Swapping side chains on a minibinder for an HPF/RaiA family protein

The target is an HPF/RaiA family ribosome-associated protein from a Planctomycetota bacterium.

Target sequence: MQENTMDIRIITRHLERTQELVDLATRRAGFAFARFDALVRGLEIRLDDTNGPRGGQGIACLARVHLANGGSMLVEASASSPEEGIARSISRLSGRVRRLATRRHEH

Starting binder: DEEESFFVLIRFKGKMYALPMDDEELQAKVRRLAEEMRLKKLRDLVRELRKRAKASPALQEQFRELEEALDKEIEKEQ

Every structure and every effect on binding described here comes from computation, with nothing measured in the lab.

1. Is predicted binding preserved in the R11D variant? R11, on the binder's first strand, pairs backbone to backbone with target N4, hydrogen-bonds to the backbone of target A34 and forms a salt bridge with target D37. Result: No, it's greatly reduced, and the starting design stays. The variant has no reliable placement on the target. Aspartate is short and negative, so it probably trades an attraction to D37 for a repulsion.

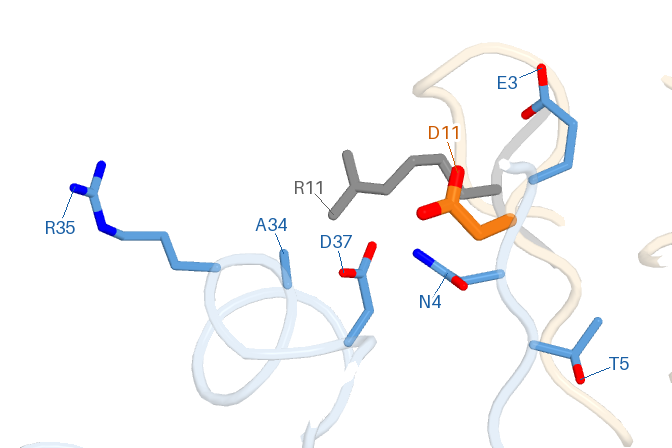
R11D laid onto the starting pose near target N4, A34 and D37, with the old side chain gray, the new one orange and target residues blue. Each close-up shows one of several predicted models, with close polar atoms joined by dashes; the text counts only contacts that most of the models share.

2. What does L9A mean for predicted binding? L9, on the same binder strand, makes backbone hydrogen bonds with target M6 and nestles against target M6, I8 and A29. Result: Reduced binding, so the swap is dropped. The modelled pose is uncertain. Alanine can make the same backbone bonds, which points to lost hydrophobic bulk as the cause.

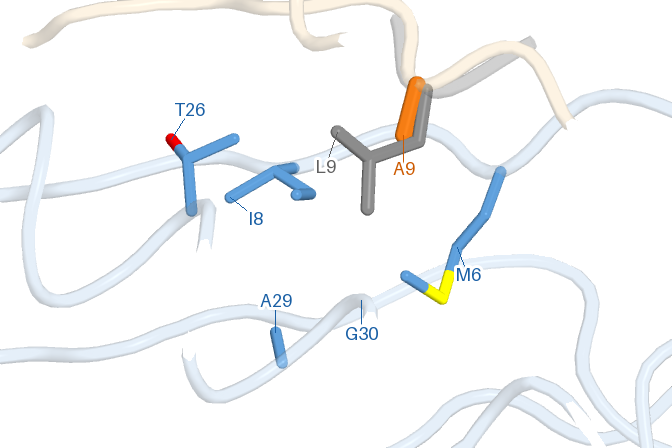
L9A beside target M6, I8 and A29.

3. Is E24K positive, negative or null for predicted affinity? E24, in the binder's first helix, forms a salt bridge with target R9. Result: Strongly positive, most likely, and this becomes the best design so far. The bridge is gone and the lysine sits near R9's like charge, while binder E4 now leans against R9. These contacts don't readily explain such a large gain.

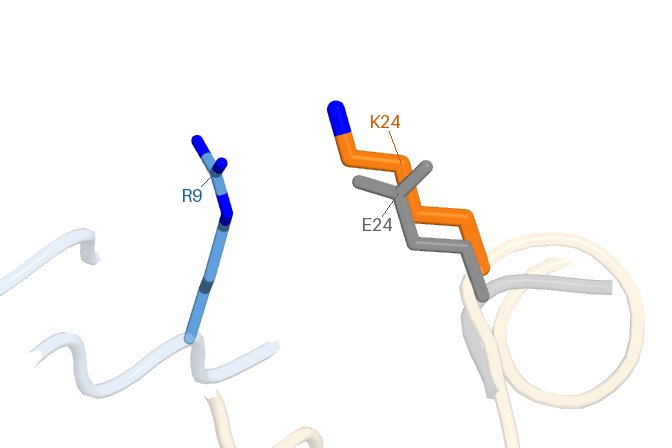
E24K next to target R9.

4. Does E3Q+K13L+K24Q make this a better binder in the model? Binder E3 pairs with the backbone of target T12 and forms a salt bridge with target R17. The binder's loop residue K13 grazes target M1, and its K24 lies near target R9. Result: No, a far worse one, and all three swaps are discarded. No dependable pose emerges. Each swap removes a charge, but the loss can't be pinned on any one.

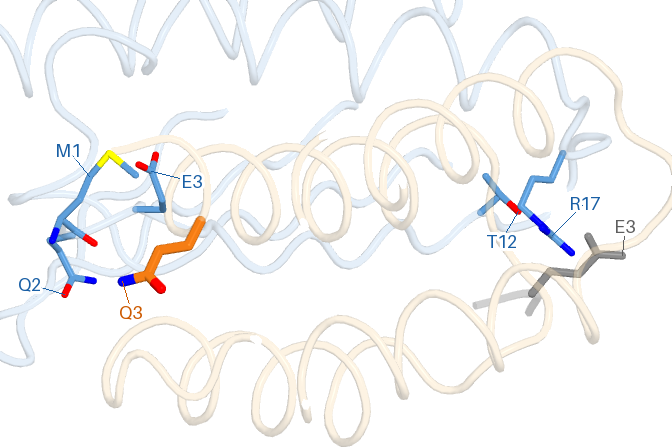
E3Q laid onto the earlier design's pose, near target T12 and R17.

5. How is predicted binding affected by E2S+E4S+E35D? Binder E2 rests on target I11 and forms a salt bridge with target R46, while binder E4 lies against target R9 and bridges to it. Binder E35 only brushes target Q2. Result: Very negatively, so the best design so far stands. The binder's position becomes unclear. Losing the acids that face the target's arginines is a plausible cause, though E35D may contribute.

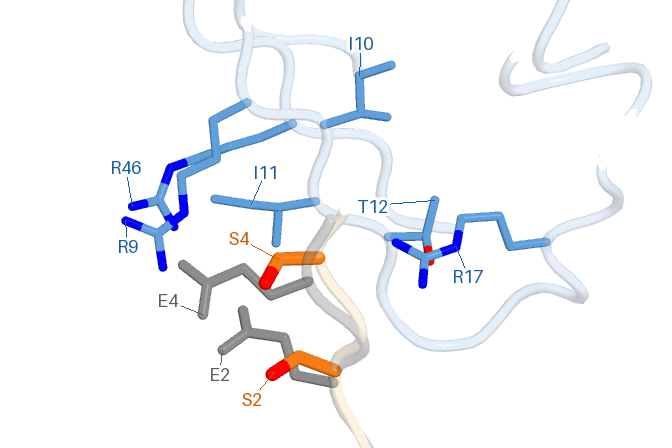
E2S and E4S near target R9, I11 and R46.

6. Is predicted binding preserved in the A34L variant? The binder's A34, in its first helix, hardly reaches target E3 and T5. Result: Preserved and improved, so L34 is carried forward. The leucine presses against target E3, N4 and T5, and binder K13 gains a backbone hydrogen bond to target E3, although some packing is lost elsewhere. The longer side chain probably fills a gap over the target's N-terminal stretch.

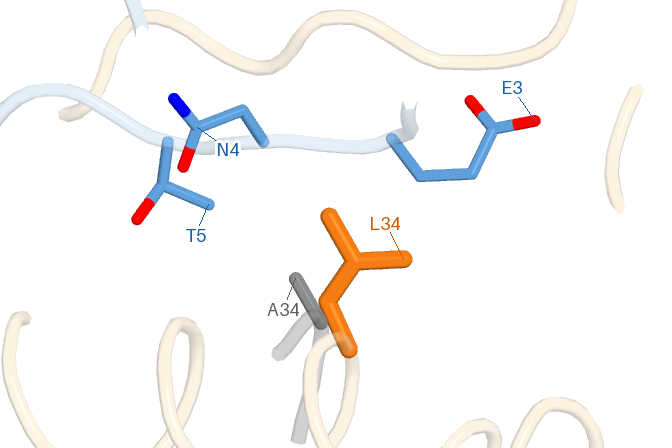
A34L alongside target E3, N4 and T5.

7. What is the predicted consequence of A18I+A58E+L59H? A18, on the binder's second strand, skims target T26. In the binder's third helix, A58 has no lasting contact and L59 just reaches target Q19 and D23. Result: Enhanced binding, and all three swaps are kept. I18 settles against T26, and E58 forms a salt bridge with target R27 despite lying near the negative D23. H59 makes only light contact. Fuller coverage of this target helix may be what helps, but no swap can be credited alone.

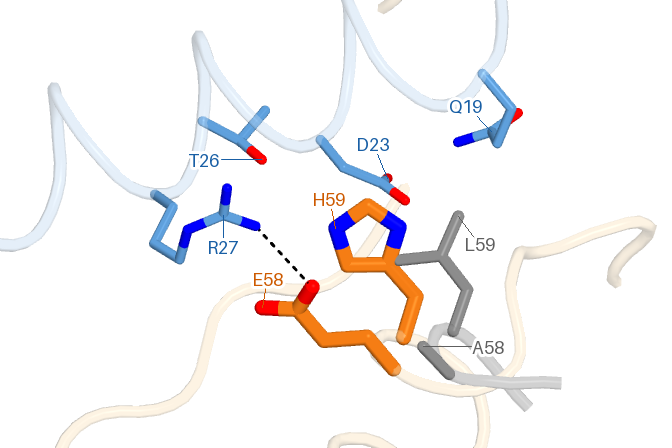
A58E and L59H facing target Q19, D23, T26 and R27.

8. Would D1V+E3K+R11H rate as positive, negative or null for predicted affinity? Binder D1 grazes target T12, R13 and H14, and binder E3 pairs with target T12 and bridges to target R17. Binder R11 touches target Q2 and holds target N4, A34 and D37. Result: Strongly negative, most likely, so none is adopted. K3 and H11 keep their backbone pairing, but both salt bridges disappear, as does the bond to A34. V1 still makes only light contact. The result fits a need for arginine at 11, though putting lysine beside R17 could also hurt.

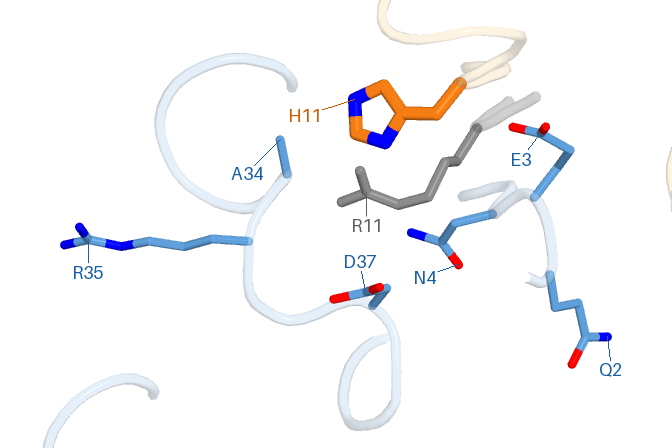
R11H near target N4, A34 and D37.

9. Does S5F make a better binder, as modelled? S5, on the binder's first strand, pairs with the backbone of target I10 and hydrogen-bonds to target R17. Result: No, it's about the same, and serine stays. Phenylalanine keeps the pairing and lies against target I10 and V22, but the bond to R17 goes, and binder E3 also loses contacts there. The gains and losses may simply cancel.

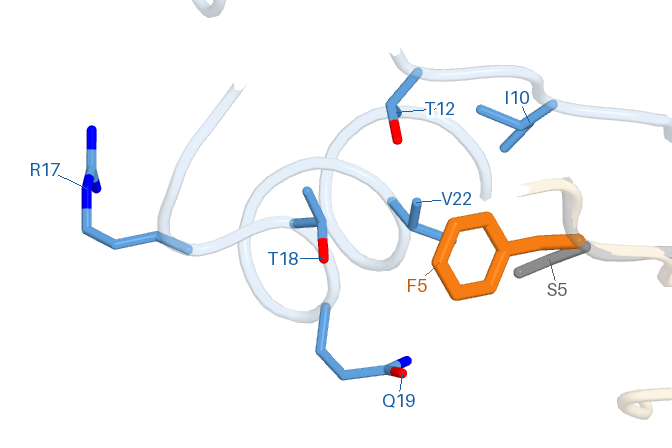
S5F among target I10, R17 and V22.

10. How does K54D affect predicted binding? K54 sits in a binder loop and has no consistent contact with the target. Result: It doesn't, really, and the swap is left out. Aspartate doesn't engage the target either, so this position is probably too far away for a charge reversal to matter.

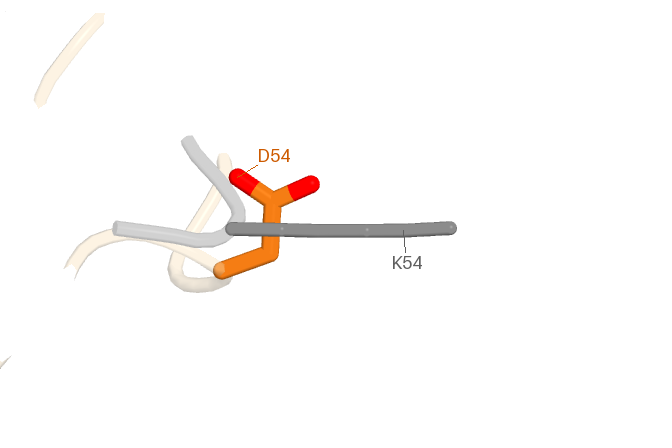
K54D, with no target residue close enough to draw.

11. Is predicted binding preserved in the F6M variant? F6, on the binder's first strand, lies against target R9. Result: No, it falls sharply, and F6 remains. Methionine still touches R9, but binder F7 loses contact with target I8, and binder F12 and K13 lose contacts with target E3, while some packing appears elsewhere. A flat aromatic ring may support the arginine, and steady the strand, better than a flexible chain does.

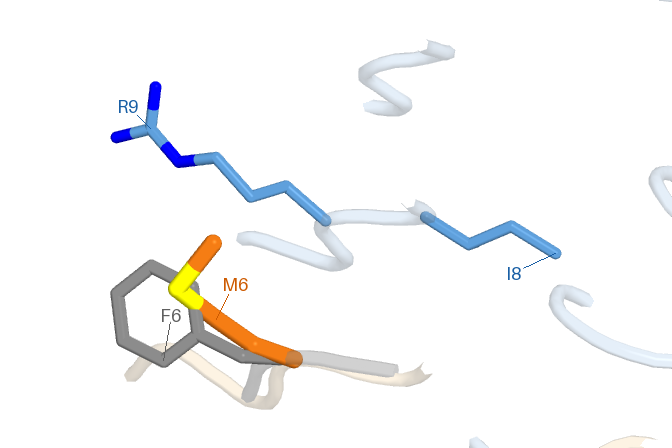
F6M beside target I8 and R9.

12. What does F6Y+F63I+L66F do to predicted binding? Binder F6 rests against target R9, while F63 and L66, in the binder's third helix, make no regular contact with the target. Result: Enhanced binding, making this the best design so far. Y6 stays against R9, and I63 and F66 remain off the interface. Binder E4, L9 and E58 gain packing on target I11, A34 and D23 respectively, while binder L34 loses target T5. Tyrosine preserves the ring, but the gain could also come from the helix swaps adjusting the binder's fold.

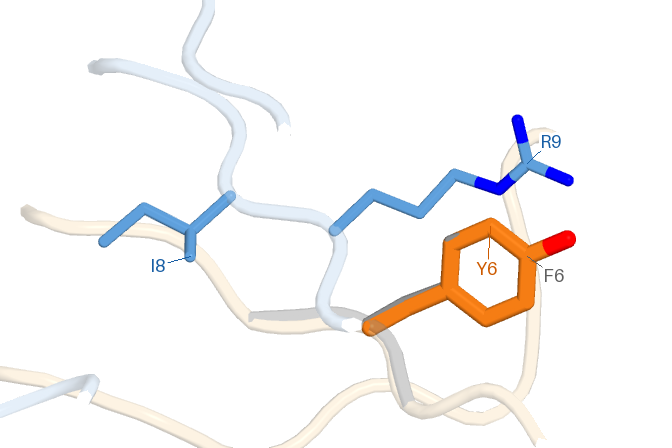
F6Y beside target I8 and R9.

13. Is S5A positive, negative or null for predicted affinity? Binder S5 still pairs with target I10 and hydrogen-bonds to target R17. Result: Null, most likely, so serine is retained. Alanine keeps the backbone pairing and touches R17, and binder E3 regains a salt bridge to that arginine. Together with S5F, this suggests that the backbone matters more here than the side chain.

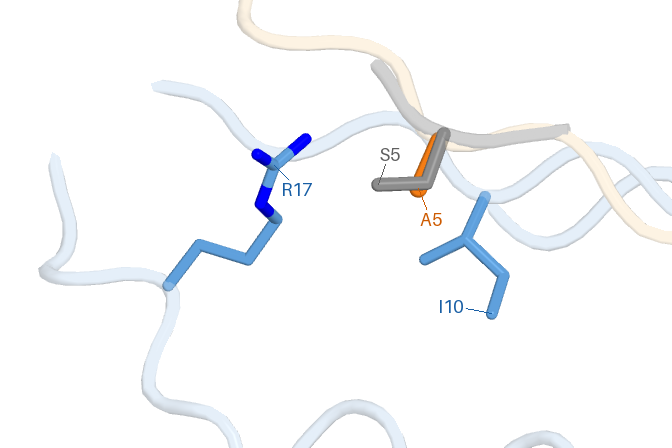
S5A near target I10 and R17.

14. Is M16V+M37G+E58S predicted to make a better binder? M16, on the binder's second strand, touches target A34, and the binder's loop residue M37 grazes target E3. Binder E58 bridges to target R27 and lies against target D23. Result: No, it's hardly different, and the swaps are set aside. V16 still meets A34, G37 has no lasting contact, and S58 only brushes D23. The bridge to R27 looks dispensable, perhaps because losing it also relieves repulsion from D23, though the other swaps could mask a cost.

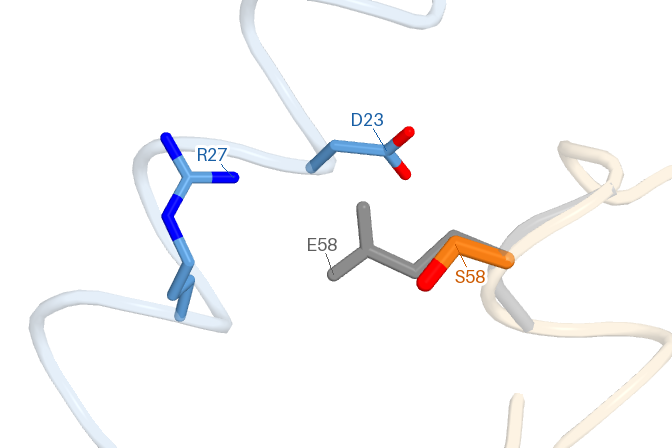
E58S facing target D23 and R27.

15. How is predicted binding affected by L9P? Binder L9 pairs with the backbone of target M6, and its side chain now sits against target M6, G30 and A34. Result: Very negatively, so leucine stays. Proline touches target M6 and I8, but the backbone pairing is lost, along with binder R11's pairing to target N4 and binder K13's bonds to target E3. Proline has no backbone NH to donate, and it probably unzips this end of the shared sheet.

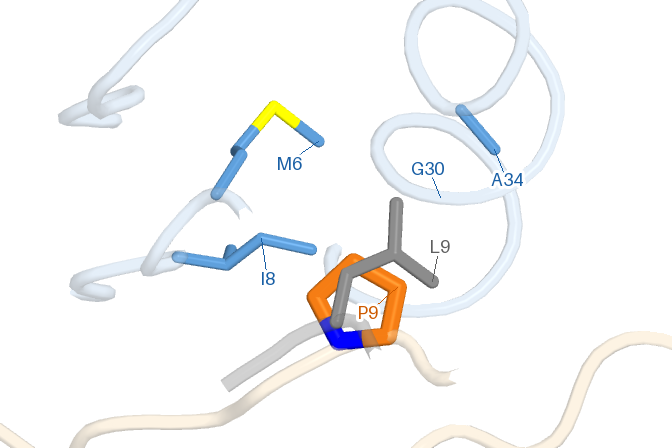
L9P among target M6, I8, G30 and A34.

16. Is predicted binding preserved in the A55Y variant? A55, in a binder loop, is only just in reach of target Q19. Result: Yes, essentially preserved, and the best design so far is unchanged. Tyrosine makes the same glancing contact, so its extra bulk apparently finds nothing on the target to grip.

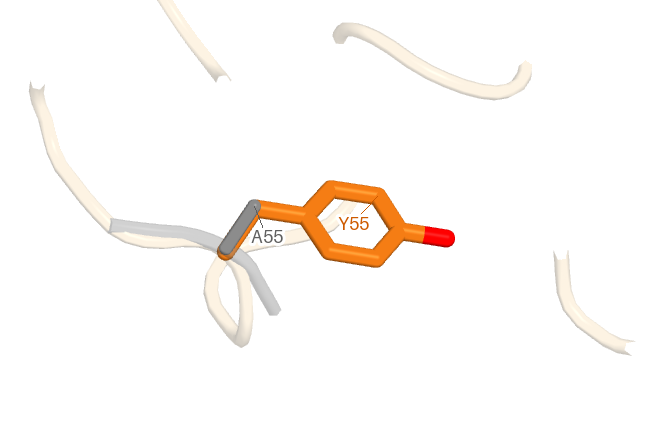
A55Y, with no target residue close enough to draw.

17. What is the predicted binding consequence of E3D? Binder E3 pairs with target T12, lies against target R17 and makes a backbone hydrogen bond to it. Result: Practically unaltered binding, and glutamate is kept. Aspartate loses the bond to R17 but still touches it and pairs with T12. With the negative charge retained, a shorter side chain seems to be enough.

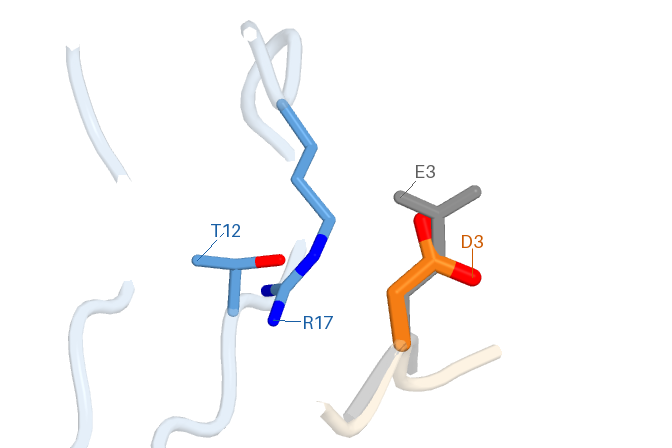
E3D near target T12 and R17.

18. Is L9N+I18L+R31L positive, negative or null for predicted affinity? Binder L9 sits against target M6, G30 and A34, and binder I18 against target T26. R31, in the binder's first helix, forms a salt bridge with target D7 and hydrogen-bonds to target T5 and the backbone of target R41. Result: Strongly negative, most likely, so the swaps are rejected. No trustworthy pose is found. Asparagine brings a polar group into a hydrophobic patch, and leucine can't make R31's side-chain bonds. Either could be responsible, and I18L can't be ruled out.

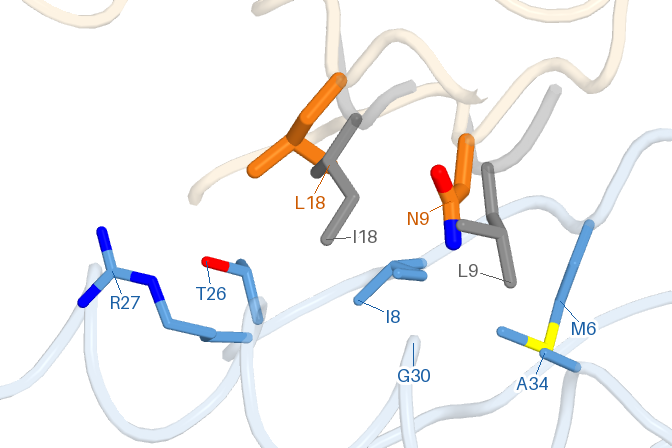
L9N and I18L near target M6, T26, G30 and A34.

The best design overall is variant 12, which carries F6Y+A18I+E24K+A34L+A58E+L59H+F63I+L66F. It is predicted to bind far better than the starting design, and its interface is modelled with confidence.

Final binder: DEEESYFVLIRFKGKMYILPMDDKELQAKVRRLLEEMRLKKLRDLVRELRKRAKASPEHQEQIREFEEALDKEIEKEQ

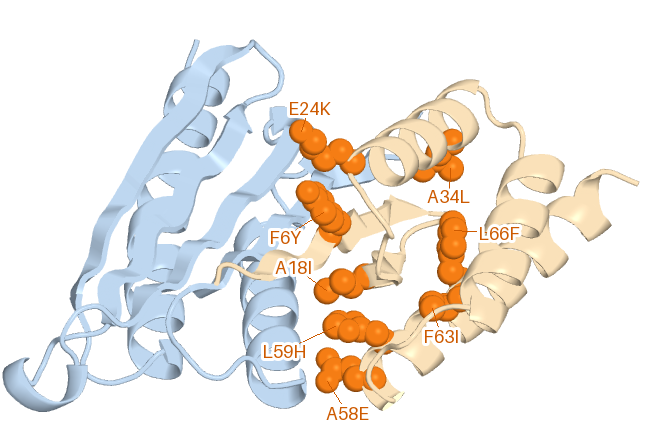
The whole final complex, with the target pale blue, the binder pale orange and the side chains that differ from the start as orange spheres.

So what does this target want? The predictions favor a binder strand that extends the target's sheet, with binder positions 3, 5, 7, 9 and 11 pairing with target T12, I10, I8, M6 and N4. Along that strand they favor leucine at 9 for the patch around target M6, arginine at 11 to reach target D37, and an aromatic ring at 6 against target R9. Binder F7 stays against target I8, I10, V22 and T26, though it was never swapped. Acids at binder positions 2, 3 and 4 face the target's arginines, and R31 faces target D7. These look worth keeping, but their charges were only removed alongside other swaps.

Beyond the strand, the predictions favor leucine over alanine at binder position 34, and lysine over glutamate at 24 for reasons the contacts leave open. I18, E58 and H59 help as a group and cover the target helix around D23 and T26, with H59 hydrogen-bonding to both in the final model. Binder positions 5, 54 and 55 tolerate the swaps tried, and 58 appears flexible too. The changes to avoid, by these predictions, are proline or a small side chain at 9, an acid at 11, methionine in place of the ring at 6, and stripping several charges from the interface at once.